User: The target is a YlbF family regulator from Gemmatimonadota, possibly one domain of it, and the binder is a nanobody.

Target sequence: MSEIYDMAKQLGGALARTDEYQALKRASEAAEEDRDLVTLRNRLNSIEAEIEANLRAGKEPSQDQKERYSEAAQELQAMPAFQKVVAAQSNFEKVMHKVNQTVAQGIEEGAQSRIIISS

Starting nanobody: QVQLVESGGGLVQPGGSLRLSCAASGFLSISTIINWVRQPPGKGLEWVSGISWFVGTTTYADSVEGRFTIIRDNDKKMVYLQMTSLKTEDTAVYYCAREDFRKIFDLYSGMVVEGQGTQVTVSS

What is the site like?

Advisor: It is largely helical, with hydrophobic and aromatic target residues such as Leu37, Leu44, Tyr69 and Phe82 among polar ones such as Arg41, Glu48 and Gln77. Numbering is sequential along each chain, without an antibody scheme. All structures and binding changes here are computed, and none is confirmed by measurement.

User: Does the binder mutation Val55Glu make the association less stable?

Advisor: No, it is predicted to become more stable, and this design becomes the parent sequence. Valine rests against target Tyr69 and Ser70, whereas glutamate meets Tyr69 and Lys66. A negative charge near that lysine may help, although no salt bridge appears.

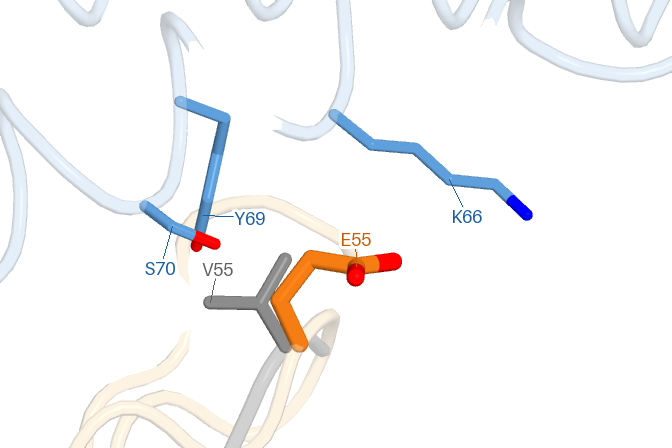
Val55Glu, with the old side chain gray, the new one orange, and target Lys66, Tyr69 and Ser70 blue. In every panel, a dashed line is a polar contact in that particular model; some don't hold up in repeat predictions, and the text doesn't count them.

User: How does Thr57Leu/Ile104Asp/Val112Phe alter the interaction?

Advisor: The predicted interaction is greatly diminished. Binder residue 57 shifts from target Ala73 and Gln74 to Tyr69 and Ser70, and residue 112 from target Gln89 to Met96. Asp104 forms a salt bridge with target Arg41, but gives up isoleucine's contacts with Leu37 and Phe82 and approaches the like-charged Glu32. That trade looks costly, though the mutations are not separated.

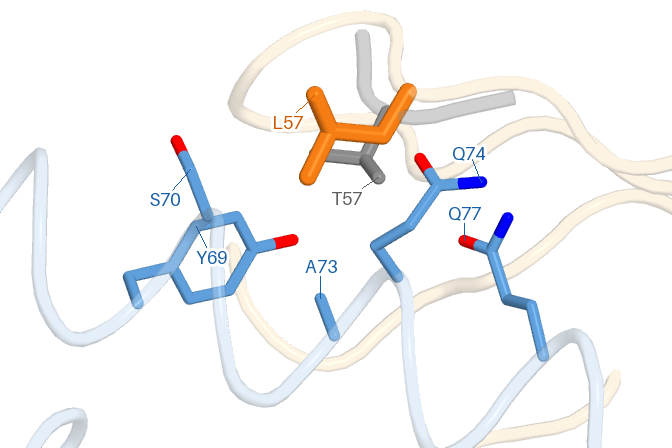
Thr57Leu beside target Tyr69, Ser70, Ala73, Gln74 and Gln77.

User: Is binding preserved, improved or reduced following Phe101Trp?

Advisor: Reduced, in the prediction. Phe101 lies among target Leu44, Glu48, Tyr69 and Leu76. Tryptophan keeps these neighbours, now hydrogen-bonding to Tyr69, and adds Asn45, but binder Ile30 and Ser52 each lose a contact. The larger ring may disturb the surrounding fit.

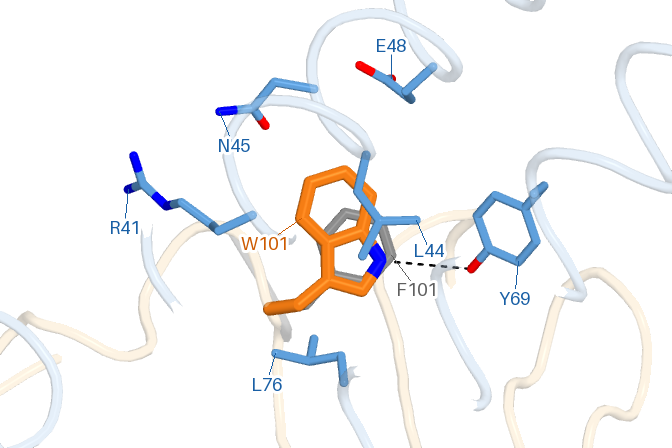
Phe101Trp among target Leu44, Asn45, Glu48, Tyr69 and Leu76.

User: Is Thr59Ser harmful or helpful?

Advisor: Neither, apparently: predicted binding is about the same, so the parent sequence stays. Serine retains threonine's contact with target Gln77 and loses Ala78, suggesting that the methyl group contributes little.

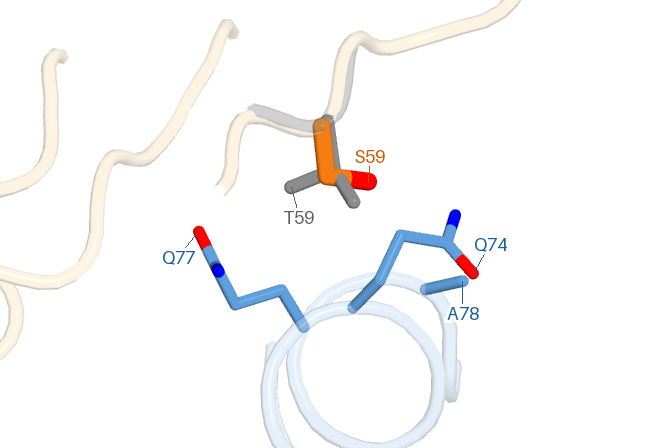
Thr59Ser near target Gln74, Gln77 and Ala78.

User: Would one expect the Ile30Trp design to bind less well than the parent sequence?

Advisor: Yes, much weaker binding is predicted. Ile30 sits against target Glu48, Ile51, Glu52 and Tyr69. Tryptophan leaves Ile51 and Glu52 and reaches target Leu44, Leu76 and Phe82. Despite new hydrogen bonds, it may compete for space that binder Phe101 occupies.

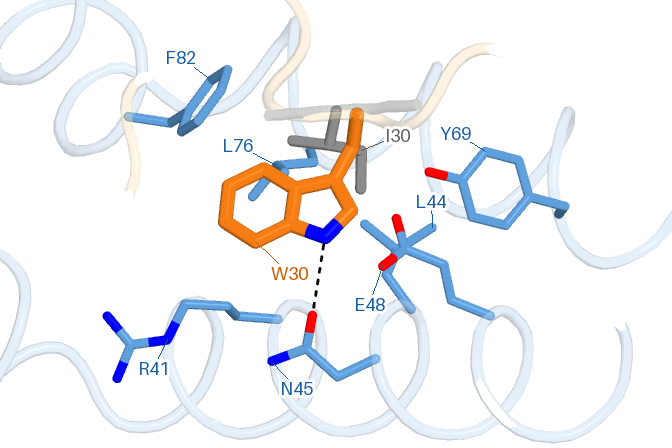
Ile30Trp with target Leu44, Glu48, Leu76 and Phe82, the old binder overlaid on the new pose.

User: Does Phe54Ile make the association less stable?

Advisor: Yes, it is predicted to be far less stable. Phe54 contacts target Ile51, Pro61 and Tyr69, while the isoleucine design cannot be placed reliably. A smaller, branched side chain may fail to span that patch.

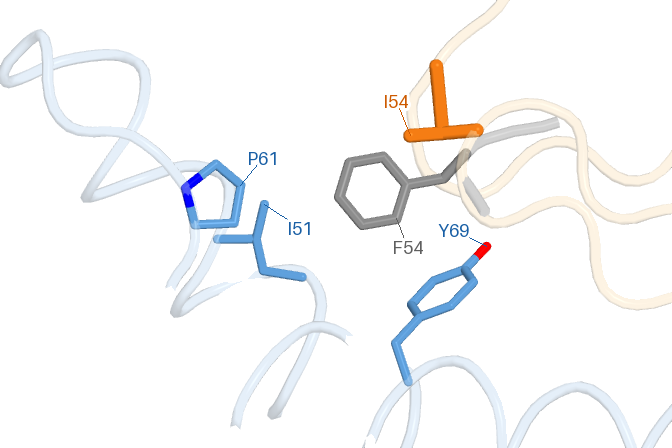
Phe54Ile superimposed on the earlier pose, with target Ile51, Pro61 and Tyr69.

User: What does Thr57Val/Ile104Pro/Val112Gly do to the interaction?

Advisor: It diminishes the modelled interaction, and the binder sits differently. Its residue 57 leaves target Ala73, Gln74 and Gln77 for Val86. Pro104 and Gly112 hold no consistent contacts, where their predecessors meet target Leu37, Arg41, Phe82 and Gln89. Lost packing is a plausible cause, but no single mutation can be blamed.

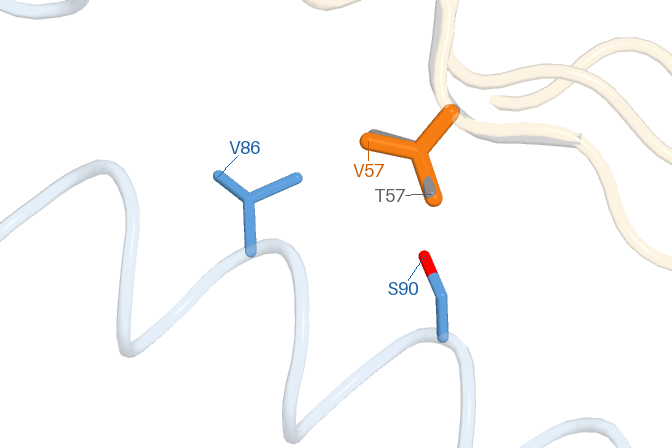
Thr57Val near target Val86 and Ser90, the old binder overlaid on the new pose.

User: Is binding preserved, improved or reduced after Ser52Phe?

Advisor: Sharply reduced, by prediction. Ser52 touches target Tyr69 and shares a backbone hydrogen bond with Gln77. With phenylalanine, no dependable binding arrangement emerges, perhaps because the space is too tight for a ring.

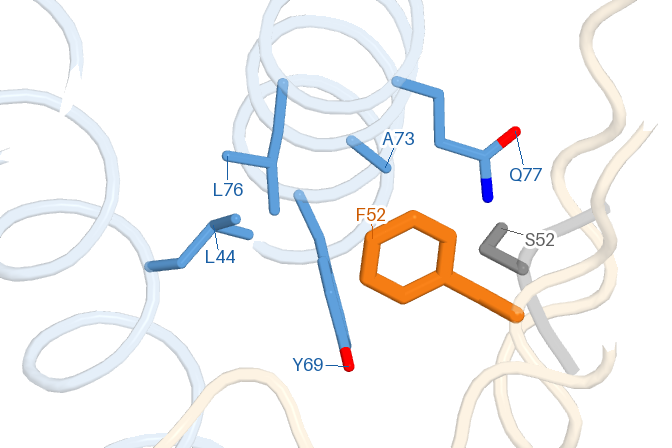
Ser52Phe among target Leu44, Tyr69, Ala73, Leu76 and Gln77.

User: Is Ser52Gln/Ile104Trp/Phe105Gln harmful or helpful?

Advisor: Very harmful to predicted binding. The pose changes, taking binder residue 52 from target Tyr69 and Gln77 to Val86 and Ser90. Trp104 retains isoleucine's partners and adds target Val85, but Gln105 replaces a broad aromatic contact with a hydrogen bond to target Glu32. Crowding at 52 and lost packing at 105 could both contribute.

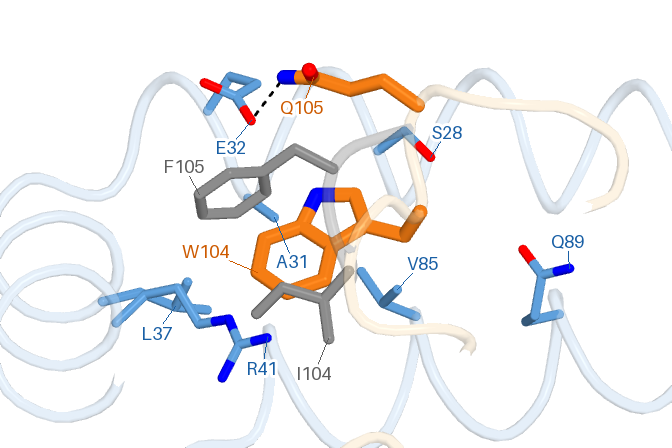
Ile104Trp and Phe105Gln with target Glu32, Leu37, Arg41 and Val85.

User: Would one expect Phe105His to bind less well than the parent sequence?

Advisor: Yes, weaker binding is expected. Phe105 covers target Ala31, Glu32, Leu37, Val38 and Arg41. Histidine keeps only Glu32 and a hydrogen bond to Arg41. As with glutamine, a polar side chain seems a poor match for this largely nonpolar patch.

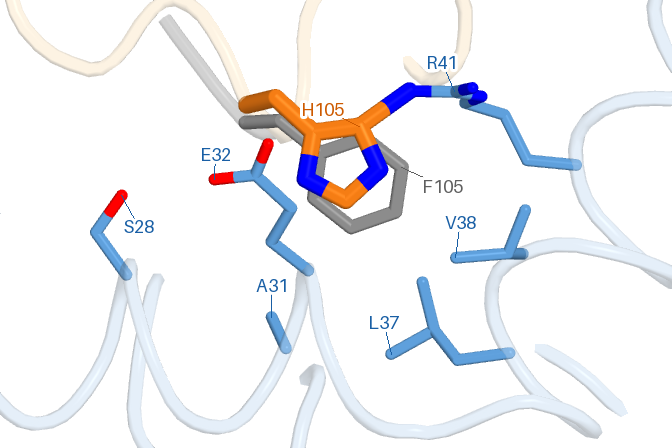
Phe105His beside target Ala31, Glu32, Leu37, Val38 and Arg41.

User: Does Ile104Arg destabilize the association?

Advisor: Yes, the computed association is far less stable. Ile104 nestles against target Leu37, Arg41 and Phe82, whereas arginine pairs with target Glu93 in a different pose. The original pocket probably disfavours charge, which also fits the design containing Asp104.

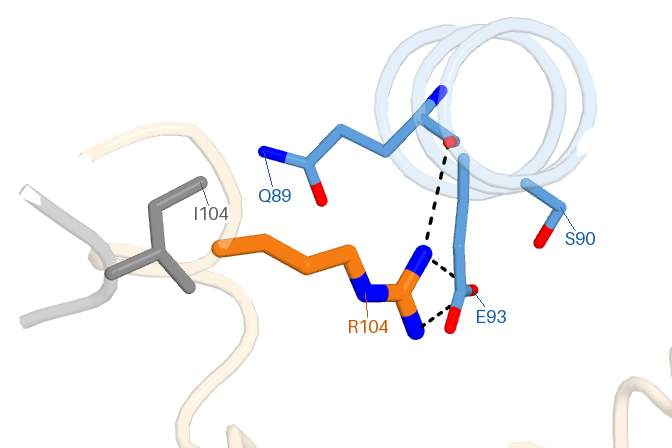
Ile104Arg near target Gln89, Ser90 and Glu93, the old binder overlaid on the new pose.

User: How does Phe101Leu alter the interaction?

Advisor: The predicted interaction is greatly diminished. Phenylalanine's packing with target Leu44, Glu48, Tyr69 and Leu76 gives way to an uncertain placement of the binder. Since tryptophan also falls short, this pocket seems to select for size and shape as well as hydrophobicity.

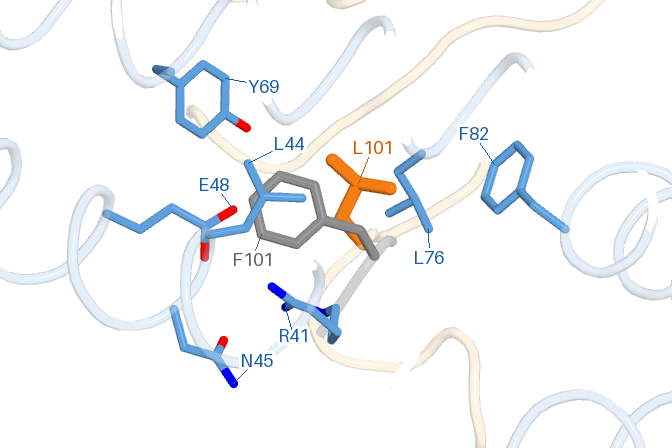
Phe101Leu among target Leu44, Glu48, Tyr69 and Leu76.

User: Is binding preserved, improved or reduced following Gly50Asn/Glu55Phe/Thr57Leu?

Advisor: Greatly reduced, in the model. The binder repositions: residue 50 grazes target Glu93 and His97 instead of Gln77, residue 55 leaves target Lys66 and Tyr69 for Gln77, Phe82 and Val86, and residue 57 moves to target Val86 and Ala87. All three add bulk, which may prevent the original fit, but their separate effects are unknown.

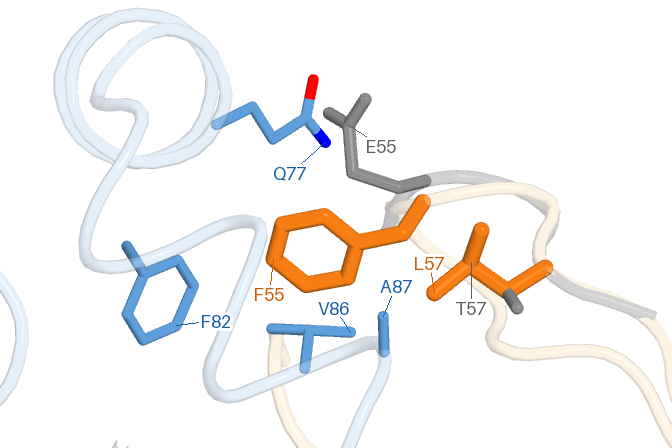
Thr57Leu and Glu55Phe with target Gln77, Phe82, Val86 and Ala87, the old binder overlaid on the new pose.

User: Is Glu99Ala harmful or helpful?

Advisor: Neither, according to the prediction, and the parent sequence keeps glutamate. Glu99 leans on target Phe82 and Val86, and alanine still reaches Phe82. The acidic group appears dispensable.

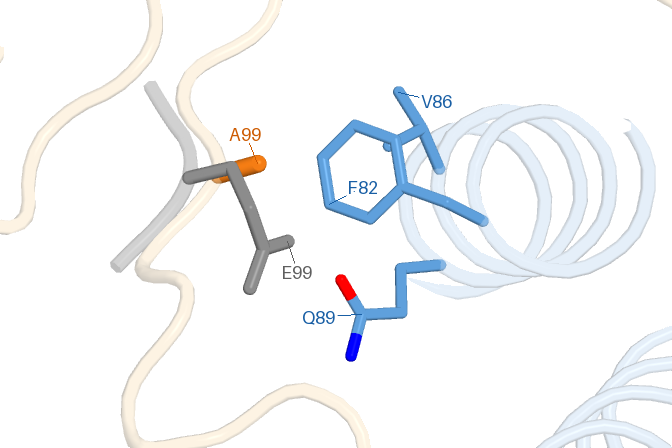
Glu99Ala beside target Phe82, Val86 and Gln89.

User: Would one expect Phe54Val/Ile104Gln/Gly110Tyr to bind less well than the parent sequence?

Advisor: Yes, far weaker binding is predicted. The pose shifts, and binder residue 54 leaves target Ile51, Pro61 and Tyr69 for Gln77. Gln104 loses isoleucine's pocket, while binder residue 110 has no lasting contact before or after. The loss fits the sensitivity of positions 54 and 104 when mutated singly.

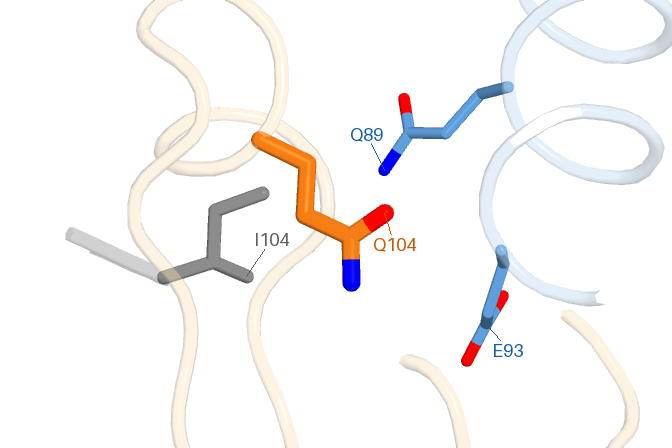
Ile104Gln with target Gln89 and Glu93, the old binder overlaid on the new pose.

User: Does Ile30Trp/Ser52Gly/Val112His make the association less stable?

Advisor: Yes, it is predicted to be far less stable. In an altered pose, Trp30 again reaches target Leu44, Leu76 and Phe82. Gly52 loses target Tyr69 and Gln77, and His112 loses target Gln89. Ile30Trp alone is predicted to be very damaging, so this says little about the other two.

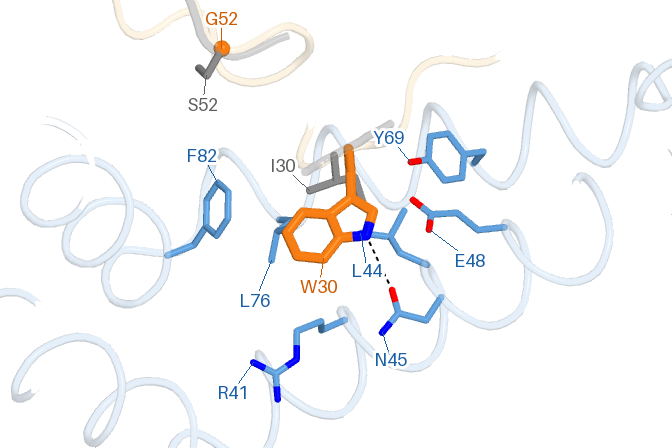
Ile30Trp and Ser52Gly with target Leu44, Tyr69, Leu76 and Phe82, the old binder overlaid on the new pose.

User: How does Thr59Gly/Lys103Arg/Val112Asp alter the interaction?

Advisor: The predicted interaction is enhanced, and this design becomes the parent sequence. Gly59 only brushes target Gln77 and loses Ala78, Arg103 loses lysine's faint contact with target Gln89, and Asp112 exchanges packing on Gln89 for a place near the like-charged target Glu93. Elsewhere, binder Trp47 and Ile51 gain contacts with target Gln77, while binder Ser52 loses its hydrogen bond there. The contacts do not clearly explain the gain, and no one mutation can be credited.

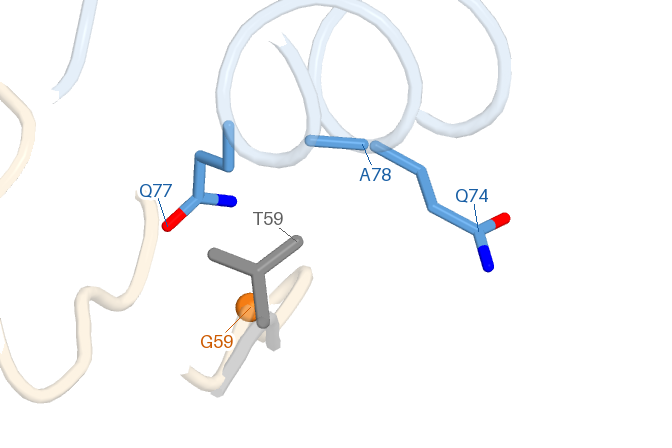
Thr59Gly near target Gln74, Gln77 and Ala78.

User: Is binding preserved, improved or reduced following Arg102Gly?

Advisor: Greatly reduced, by prediction. Arg102 shares a backbone hydrogen bond with target Arg41, whereas glycine merely skims target Gln89 in a different pose. Glycine's flexibility may unsettle the binder loop carrying Phe101, Ile104 and Phe105.

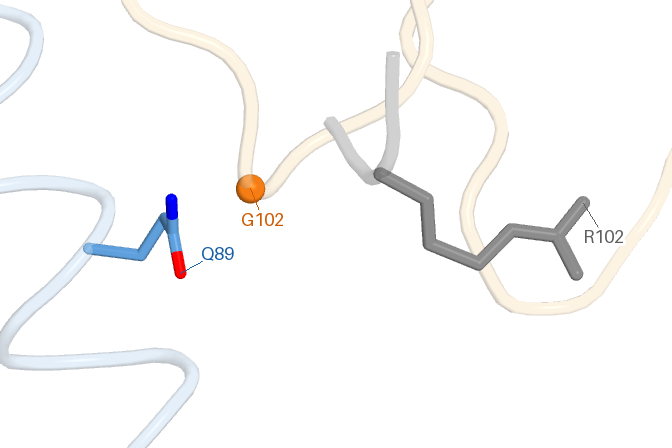
Arg102Gly near target Gln89, the old binder overlaid on the new pose.

User: Which design ranks highest overall?

Advisor: The one carrying Val55Glu/Thr59Gly/Lys103Arg/Val112Asp. It is predicted to bind far better than the start, with a confidently modelled interface.

Final nanobody: QVQLVESGGGLVQPGGSLRLSCAASGFLSISTIINWVRQPPGKGLEWVSGISWFEGTTGYADSVEGRFTIIRDNDKKMVYLQMTSLKTEDTAVYYCAREDFRRIFDLYSGMDVEGQGTQVTVSS

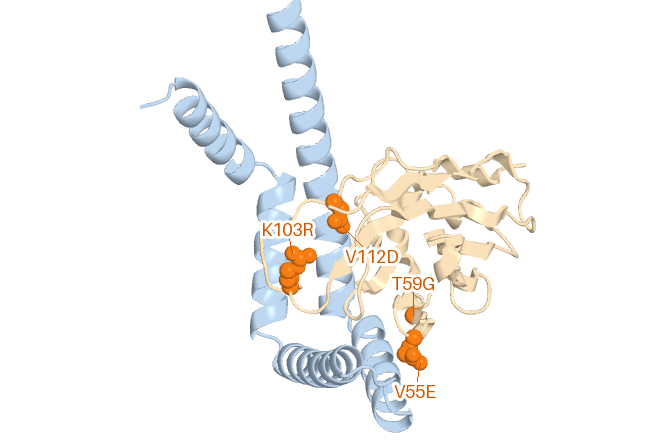
The final complex, with the target pale blue, the binder pale orange, and side chains differing from the start as orange spheres.

User: What does this target want from a binder?

Advisor: The predictions favor closely fitted hydrophobic side chains: binder Ile30 and Phe54 against target Ile51 and Tyr69, binder Phe101 between target Leu44 and Tyr69, and binder Ile104 and Phe105 around target Leu37 and Arg41. They also favor a small serine at binder position 52, glutamate at 55 near target Lys66, and arginine over glycine at 102. Binder positions 59 and 99 tolerate smaller residues, while Gly59, Arg103 and Asp112 are supported only as a set.

The predictions disfavor extra bulk at 30 and 52, a larger or smaller replacement for Phe101, loss of the ring at 54, charge at 104 and polarity at 105. In these models, a new hydrogen bond or salt bridge does not make up for disturbing the hydrophobic anchors.